The target is a DUF465 domain-containing protein from Cupriavidus.

Target sequence: MHPALEVTRNIEEDLEDLDETDQAIERLGKRIDAQQQRIAHLKRDGIASETAEQIRANMCDSLKELIMHRALVMHAITYRH

Starting minibinder sequence: MSKKLSEEEKRAILKGFKFFQRFYEKLTDYLDKKAEKGDEKAEKILEIIDKAFVEMFKAFRKLL

All structures here are predicted, and every binding outcome is computed from them rather than measured.

## Step 1: F57Y

Q: Is the F57Y variant predicted to bind the target worse than the starting design?

A: Yes, far worse. Phe57, on the binder's second helix, rests against the target's Ser62 and Glu65. With tyrosine, the binder cannot be placed reliably. Only a hydroxyl is added, so the site may lack room or a hydrogen-bond partner for it. Phe57 stays.

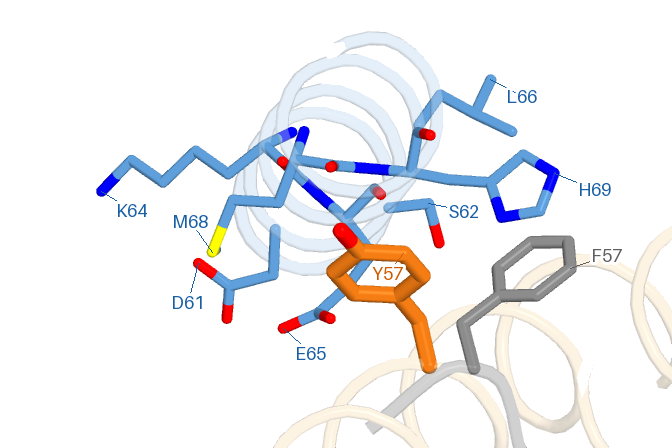
F57Y laid onto the earlier pose near target Ser62, Glu65 and Leu66, with the old side chain gray, the new one orange and target residues blue. In every panel, a dashed line is a polar contact in that particular model; the text follows the consensus of the predictions, so the two can differ.

## Step 2: K51F

Q: How does predicted affinity change with K51F?

A: It falls. Lys51, on the binder's second helix, only grazes target Asn58, yet phenylalanine here leaves the binding arrangement uncertain. So faint a contact does not explain the loss. We keep the lysine.

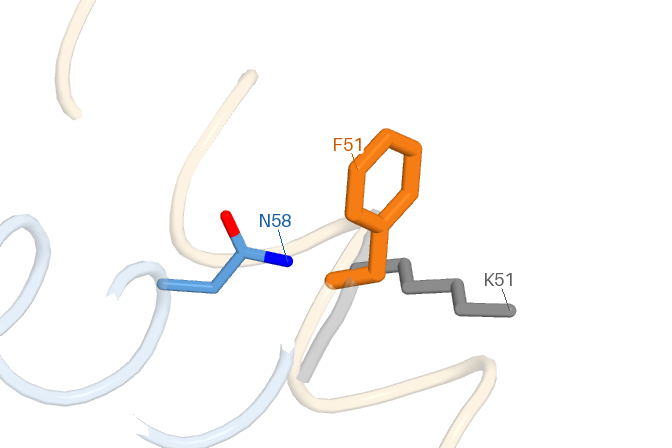
K51F laid onto the earlier pose, beside target Asn58.

## Step 3: F23L

Q: Is F23L a predicted gain-of-affinity edit?

A: Yes, predicted affinity improves greatly. Neither side chain at this position on the binder's first helix makes lasting contact with the target, though binder Leu14 now reaches target His69. The effect looks indirect, perhaps through how the binder's helices settle together. F23L is carried forward.

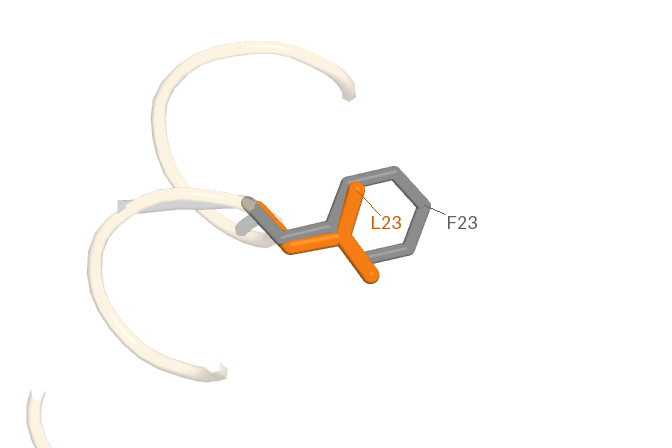
F23L, with no target residue close enough to be drawn.

## Step 4: K15R

Q: Up, down, or flat: predicted binding after K15R?

A: Up. Lys15, on the binder's first helix, has no steady partner, whereas arginine lies against target Glu13 and forms a salt bridge with it. The charge is unchanged, so arginine's longer reach and broad guanidinium group probably make the difference. The best design so far now carries F23L and K15R.

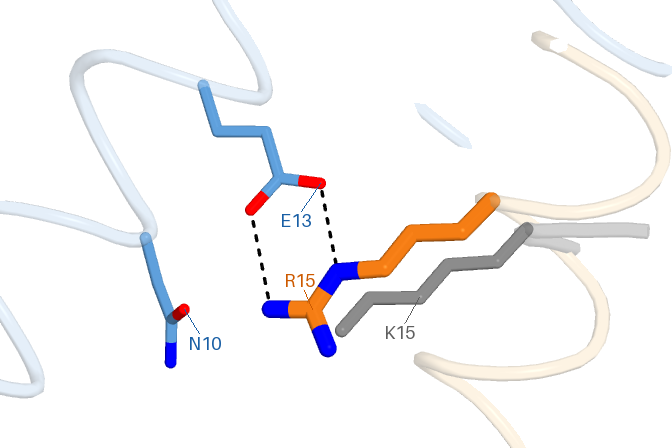
K15R beside target Asn10 and Glu13.

## Step 5: R61K

Q: Would you expect R61K to make this a better or a worse binder?

A: A much worse one, by prediction. Arg61, late in the binder's second helix, forms a salt bridge with target Glu65 and touches Met68. Lysine yields no dependable complex, suggesting that positive charge alone cannot replace arginine's length and shape. Arg61 stays.

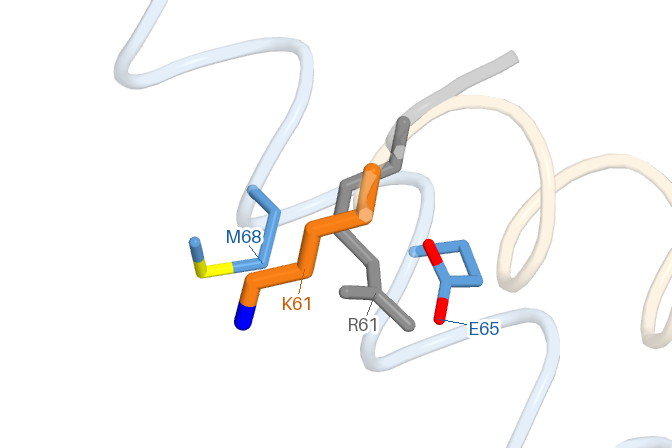
R61K laid onto the earlier pose, near target Glu65 and Met68.

## Step 6: K18M

Q: Does K18M give the target a stronger predicted partner than the best design so far?

A: No, a far weaker one. Lys18, on the binder's first helix, lies against target Asp17. Methionine instead meets target Glu20, Gln23 and Ala24, and the binder shifts, breaking the bridge from its Arg15 to target Glu13. A positive charge here may help align the helix along this acidic stretch. The edit is dropped.

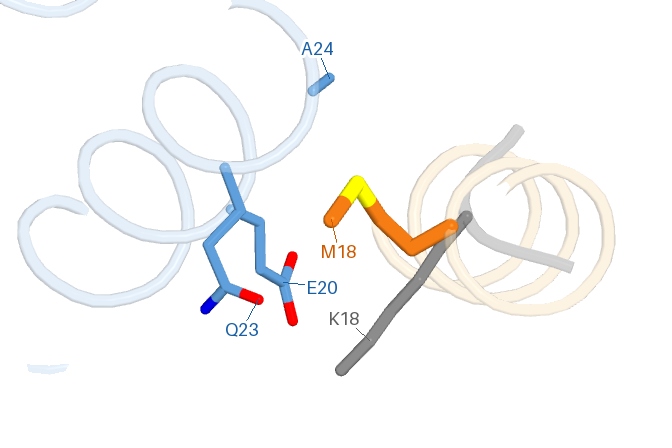
K18M near target Glu20, Gln23 and Ala24, with the old binder laid onto the new pose.

## Step 7: E25D, E47V and K58R

Q: Is the variant with E25D, E47V and K58R expected to bind worse?

A: Yes, worse. On the binder's first helix, Asp25 preserves the bridge to target Arg27. On its second, Val47 still touches target Ile55, and Arg58 bridges to target Glu65 as well as Asp61. Binder Thr28 loses its hydrogen bond to target Arg27, but the contacts neither clearly explain the decline nor single out an edit. None is kept.

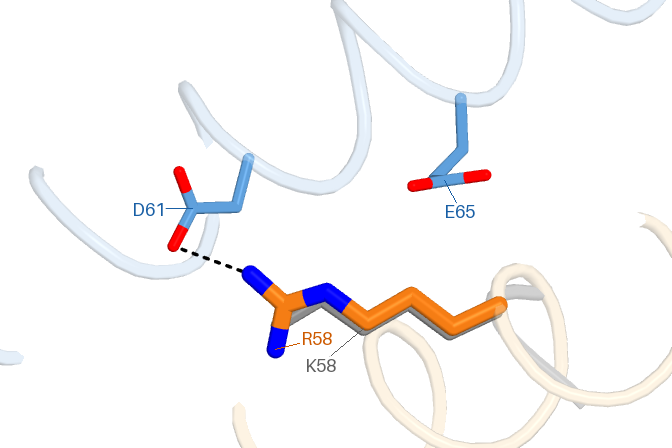
K58R beside target Asp61 and Glu65.

## Step 8: D32E

Q: What happens to predicted affinity with D32E?

A: It holds about steady. Asp32, on the binder's first helix, forms salt bridges with target Arg27 and Arg31, and glutamate does the same. These flexible arginines seem able to accommodate an acid of either length. With no clear gain, Asp32 stays.

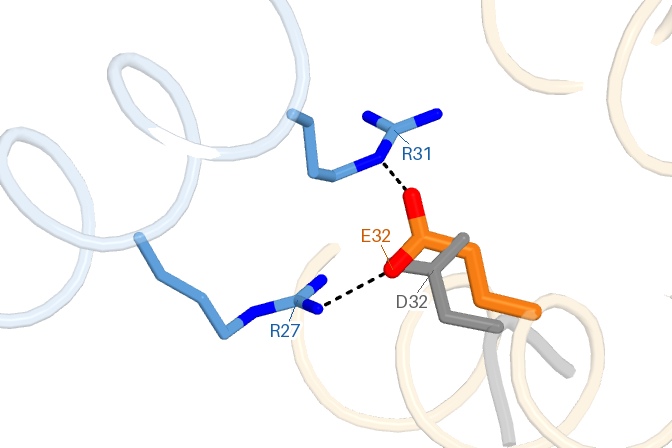
D32E beside target Arg27 and Arg31.

## Step 9: R61A

Q: Does R61A bring a gain in predicted affinity?

A: No, it reduces it sharply. Alanine removes the charged, long side chain that reaches target Glu65 and Met68, and no convincing placement emerges. Together with the lysine result, this suggests that binder Arg61 is an anchor, and it remains.

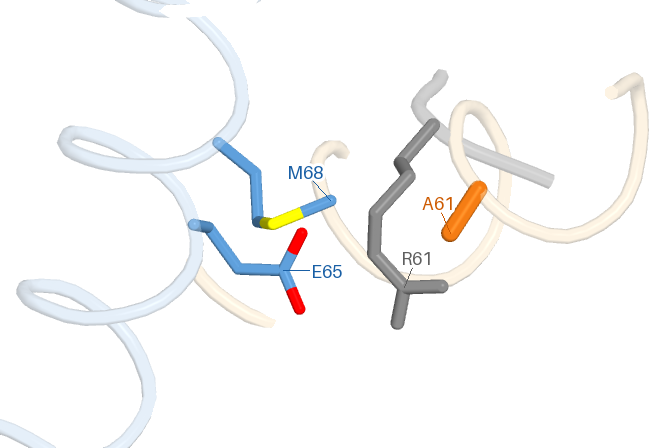
R61A laid onto the earlier pose, near target Glu65 and Met68.

## Step 10: L14Q, K18L and F57Y

Q: Up, down, or flat: modelled binding after L14Q, K18L and F57Y?

A: Far down. Leu14, on the binder's first helix, sits against target His69 and Leu72, while glutamine merely brushes target Asp17. Binder position 18 trades target Asp17 for Glu20, and binder Tyr57 keeps target Ser62 but loses Glu65. The whole binder shifts. F57Y is harmful alone in step 1, but its share here cannot be separated. All three are discarded.

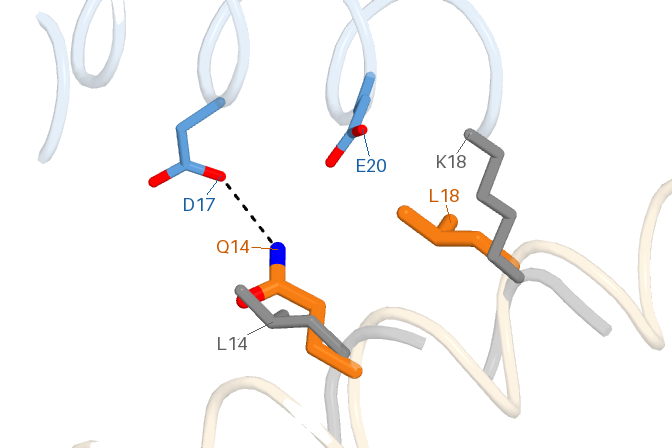
K18L and L14Q near target Asp17 and Glu20, with the old binder laid onto the new pose.

## Step 11: F17Y, D32E and D50Y

Q: Could you judge whether F17Y, D32E and D50Y make a better or a worse predicted binder?

A: A worse one. Phe17, on the binder's first helix, touches target Glu65, Leu66 and His69, and tyrosine retains only His69. On the second helix, binder position 50 gives up its bridge to target Arg31 for contact with Asn58. Binder Glu32 bridges to target Arg31 but not Arg27. Since D32E alone is neutral, suspicion falls on the tyrosines or the combination. We keep none.

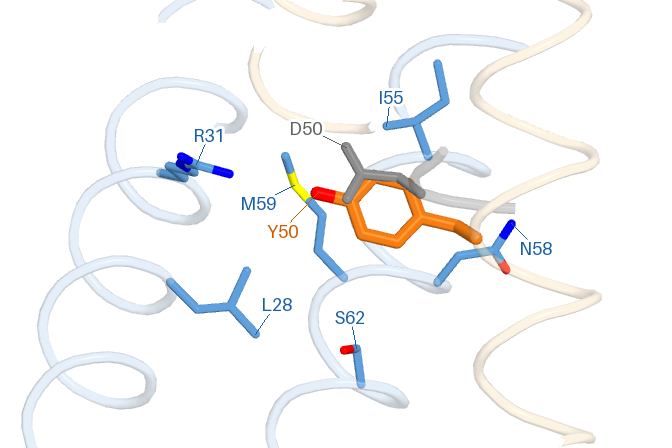
D50Y among target Arg31, Ile55, Asn58 and Met59.

## Step 12: D32N

Q: Is D32N expected to give the target a stronger partner than the best design so far?

A: No, a much weaker one. Binder Asn32 still touches target Arg31, but the salt bridges to Arg27 and Arg31 disappear. Asparagine is nearly aspartate's size, which points to the negative charge as what matters. Asp32 stays.

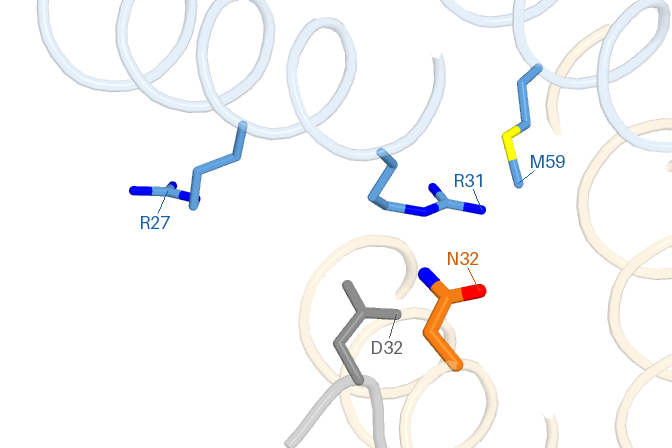
D32N near target Arg27, Arg31 and Met59.

## Step 13: K18M, Q21L and Y24K

Q: Is the variant with K18M, Q21L and Y24K predicted to bind worse?

A: Yes, worse. All three sit on the binder's first helix. Its Met18 touches target Asp17 and His69, and its Leu21 keeps glutamine's neighbours but cannot hydrogen-bond to target Thr21. Binder Tyr24 leans on target Leu28 and hydrogen-bonds to Arg31, whereas lysine puts a positive charge beside that arginine. Repulsion and lost hydrogen bonds could each contribute. The set is dropped.

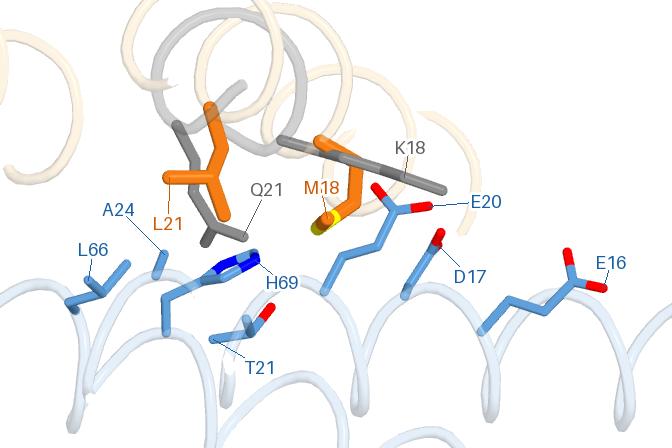
Q21L and K18M among target Asp17, Thr21, Ala24, Leu66 and His69.

## Step 14: D32S

Q: How would you describe the change in predicted affinity from D32S?

A: It falls. Binder Ser32 offers a hydrogen bond to target Arg31 in place of the bridges to Arg27 and Arg31. Again a neutral side chain seems a poor substitute for an acid, though the contacts do not settle why serine costs less than asparagine. Asp32 is retained.

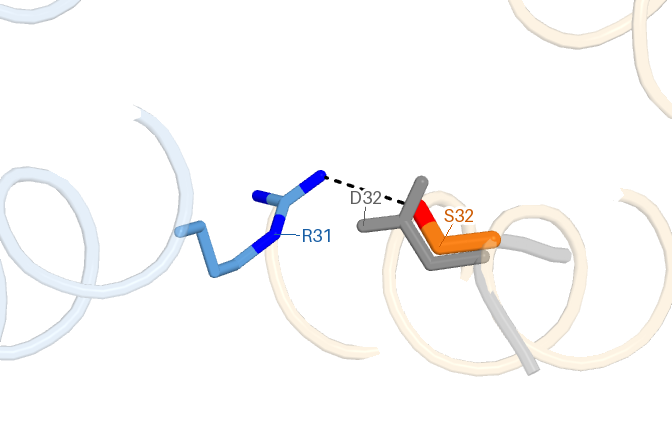
D32S beside target Arg31, with the old binder laid onto the new pose.

## Step 15: E8F, L46F and F57E

Q: Do E8F, L46F and F57E add up to a gain in computed affinity?

A: No, they reduce it greatly, and the variant has no trustworthy placement. Beforehand, Glu8 on the binder's first helix has no lasting target contact, and Leu46 on its second just skims target Arg31. F57E swaps an aromatic ring for an acid beside target Glu65. Repulsion there is plausible, but this step does not isolate it. None is carried forward.

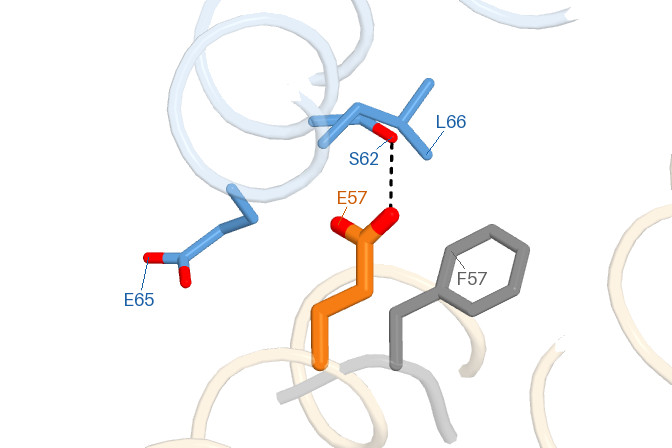
F57E near target Ser62, Glu65 and Leu66.

## Step 16: Y24R, E25Y and V54M

Q: Up, down, or flat: predicted binding after Y24R, E25Y and V54M?

A: Steeply down. The new complex is too uncertain to read, so we reason from the old contacts. Y24R brings positive charge toward target Arg31, E25Y removes the acid paired with target Arg27, and V54M puts a longer side chain on the second helix by target Asn58 and Asp61. Any of these could hurt, and all are dropped.

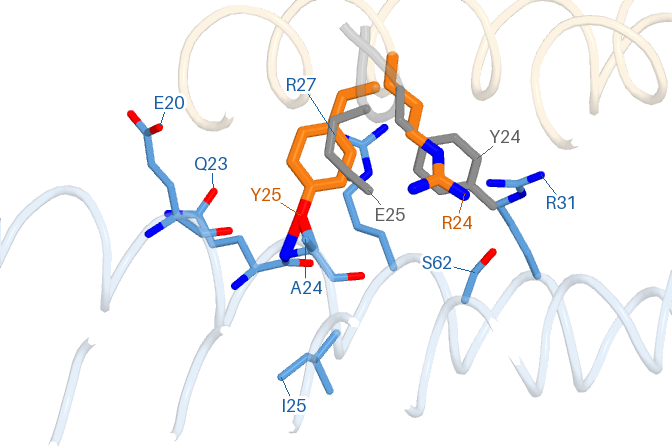
E25Y and Y24R near target Ala24, Arg27 and Arg31.

## Step 17: K10R, E47N and D50E

Q: Would you expect K10R, E47N and D50E to make a better or a worse binder?

A: A better one, by prediction. On the binder's first helix, Arg10 bridges to target Asp14 where lysine has no steady partner, although it also nears the like-charged target Arg80. Binder Asn47 keeps contact with target Ile55, adds Thr51 and hydrogen-bonds to Gln54. Binder Glu50 holds the bridge to target Arg31 but leaves Met59, and binder Glu43 gains a bridge to target Arg38. The added polar contacts may explain the gain, though no single edit can claim it. All three join the best design so far.

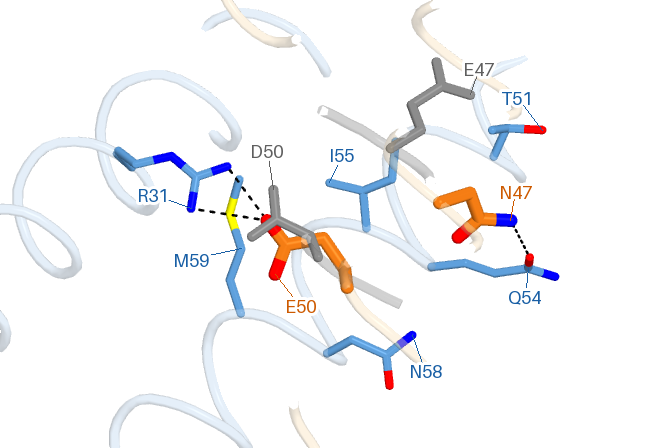
D50E and E47N among target Arg31, Thr51, Gln54 and Ile55.

## Step 18: V54A

Q: Can you tell whether V54A gives the target a stronger predicted partner than the best design so far?

A: It gives a roughly equivalent one. Binder Val54 touches target Asn58 and Asp61, and the smaller alanine reaches only Asn58. Other contacts come and go, so valine's extra bulk appears to matter little. Val54 stays.

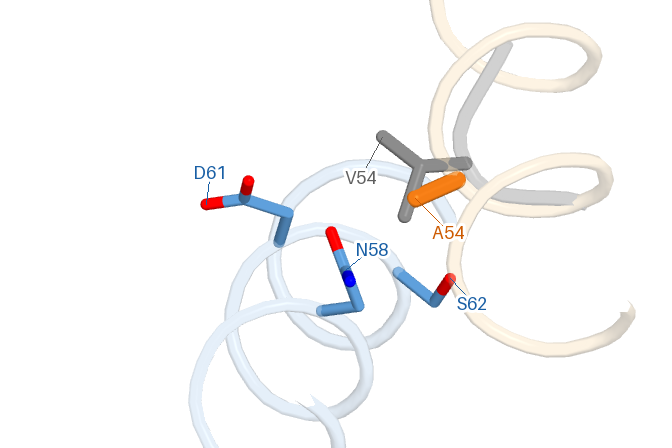
V54A near target Asn58, Asp61 and Ser62.

## Step 19: Y24F, E50L and R61Q

Q: Is the variant with Y24F, E50L and R61Q expected to bind worse?

A: Yes, worse. Binder Phe24 lacks the hydroxyl that bonds to target Arg31 and meets target Ser62 instead. Binder Leu50 exchanges the bridge to that arginine for contact with target Ile55, Asn58 and Met59. Binder Gln61 touches target Met68 and Leu72 and hydrogen-bonds to the backbone of Glu65, but the salt bridge is gone. The new contacts apparently do not repay those lost, though the blame cannot be divided. None is kept.

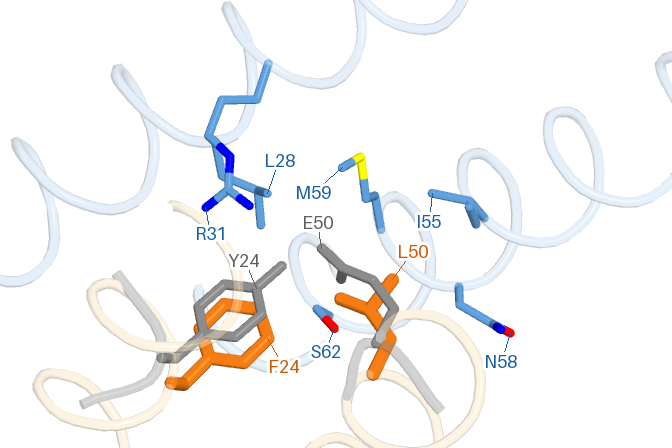
E50L and Y24F among target Leu28, Arg31, Ile55, Met59 and Ser62.

## The final design and what the target wants

The best design overall carries K10R, K15R, F23L, E47N and D50E, and is predicted to bind far better than the start.

Final sequence: MSKKLSEEERRAILRGFKFFQRLYEKLTDYLDKKAEKGDEKAEKILNIIEKAFVEMFKAFRKLL

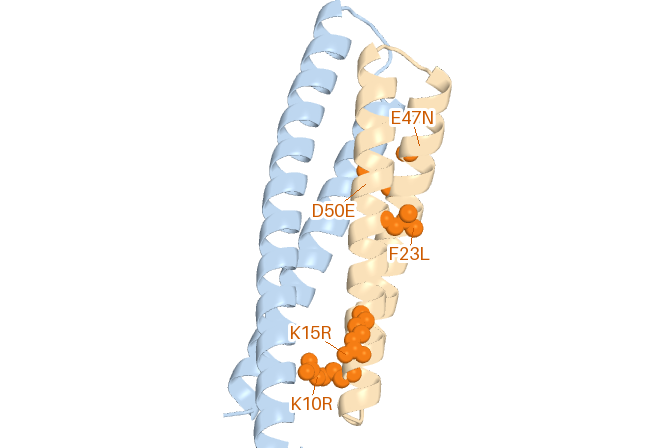
The whole final complex, with the target pale blue, the binder pale orange and side chains that differ from the start as orange spheres.

The predictions favor a binder whose charges complement the target's, patch by patch. Facing the target's acidic Glu13, Asp14, Asp17 and Glu20, the binder presents Arg10, Arg11, Arg15, Lys18 and Arg22, with single edits supporting arginine at 15 and lysine at 18. Facing target Arg27 and Arg31, it presents acids at 25, 32 and 50, plus the hydroxyl of its Tyr24. The evidence is clearest at 32, where either acid serves and both neutral replacements lose ground.

Around target Ser62, Glu65, Leu66 and Met68, the predictions are particular about shape, favoring phenylalanine at binder position 57 and arginine at 61 over even their close relatives. Binder Phe17 and Asn47 extend the interface, although those positions are tested only in combinations. Position 54 accepts valine or alanine, and leucine at 23 shows that a residue without steady target contact can matter greatly.

The predictions disfavor removing the charge at binder positions 18, 32 or 61, lysine at 61, tyrosine at 57 and phenylalanine at 51. Less certainly, since the evidence comes from combined edits, they also disfavor a positive charge at 24 and trading the acid at 50 for a large uncharged side chain.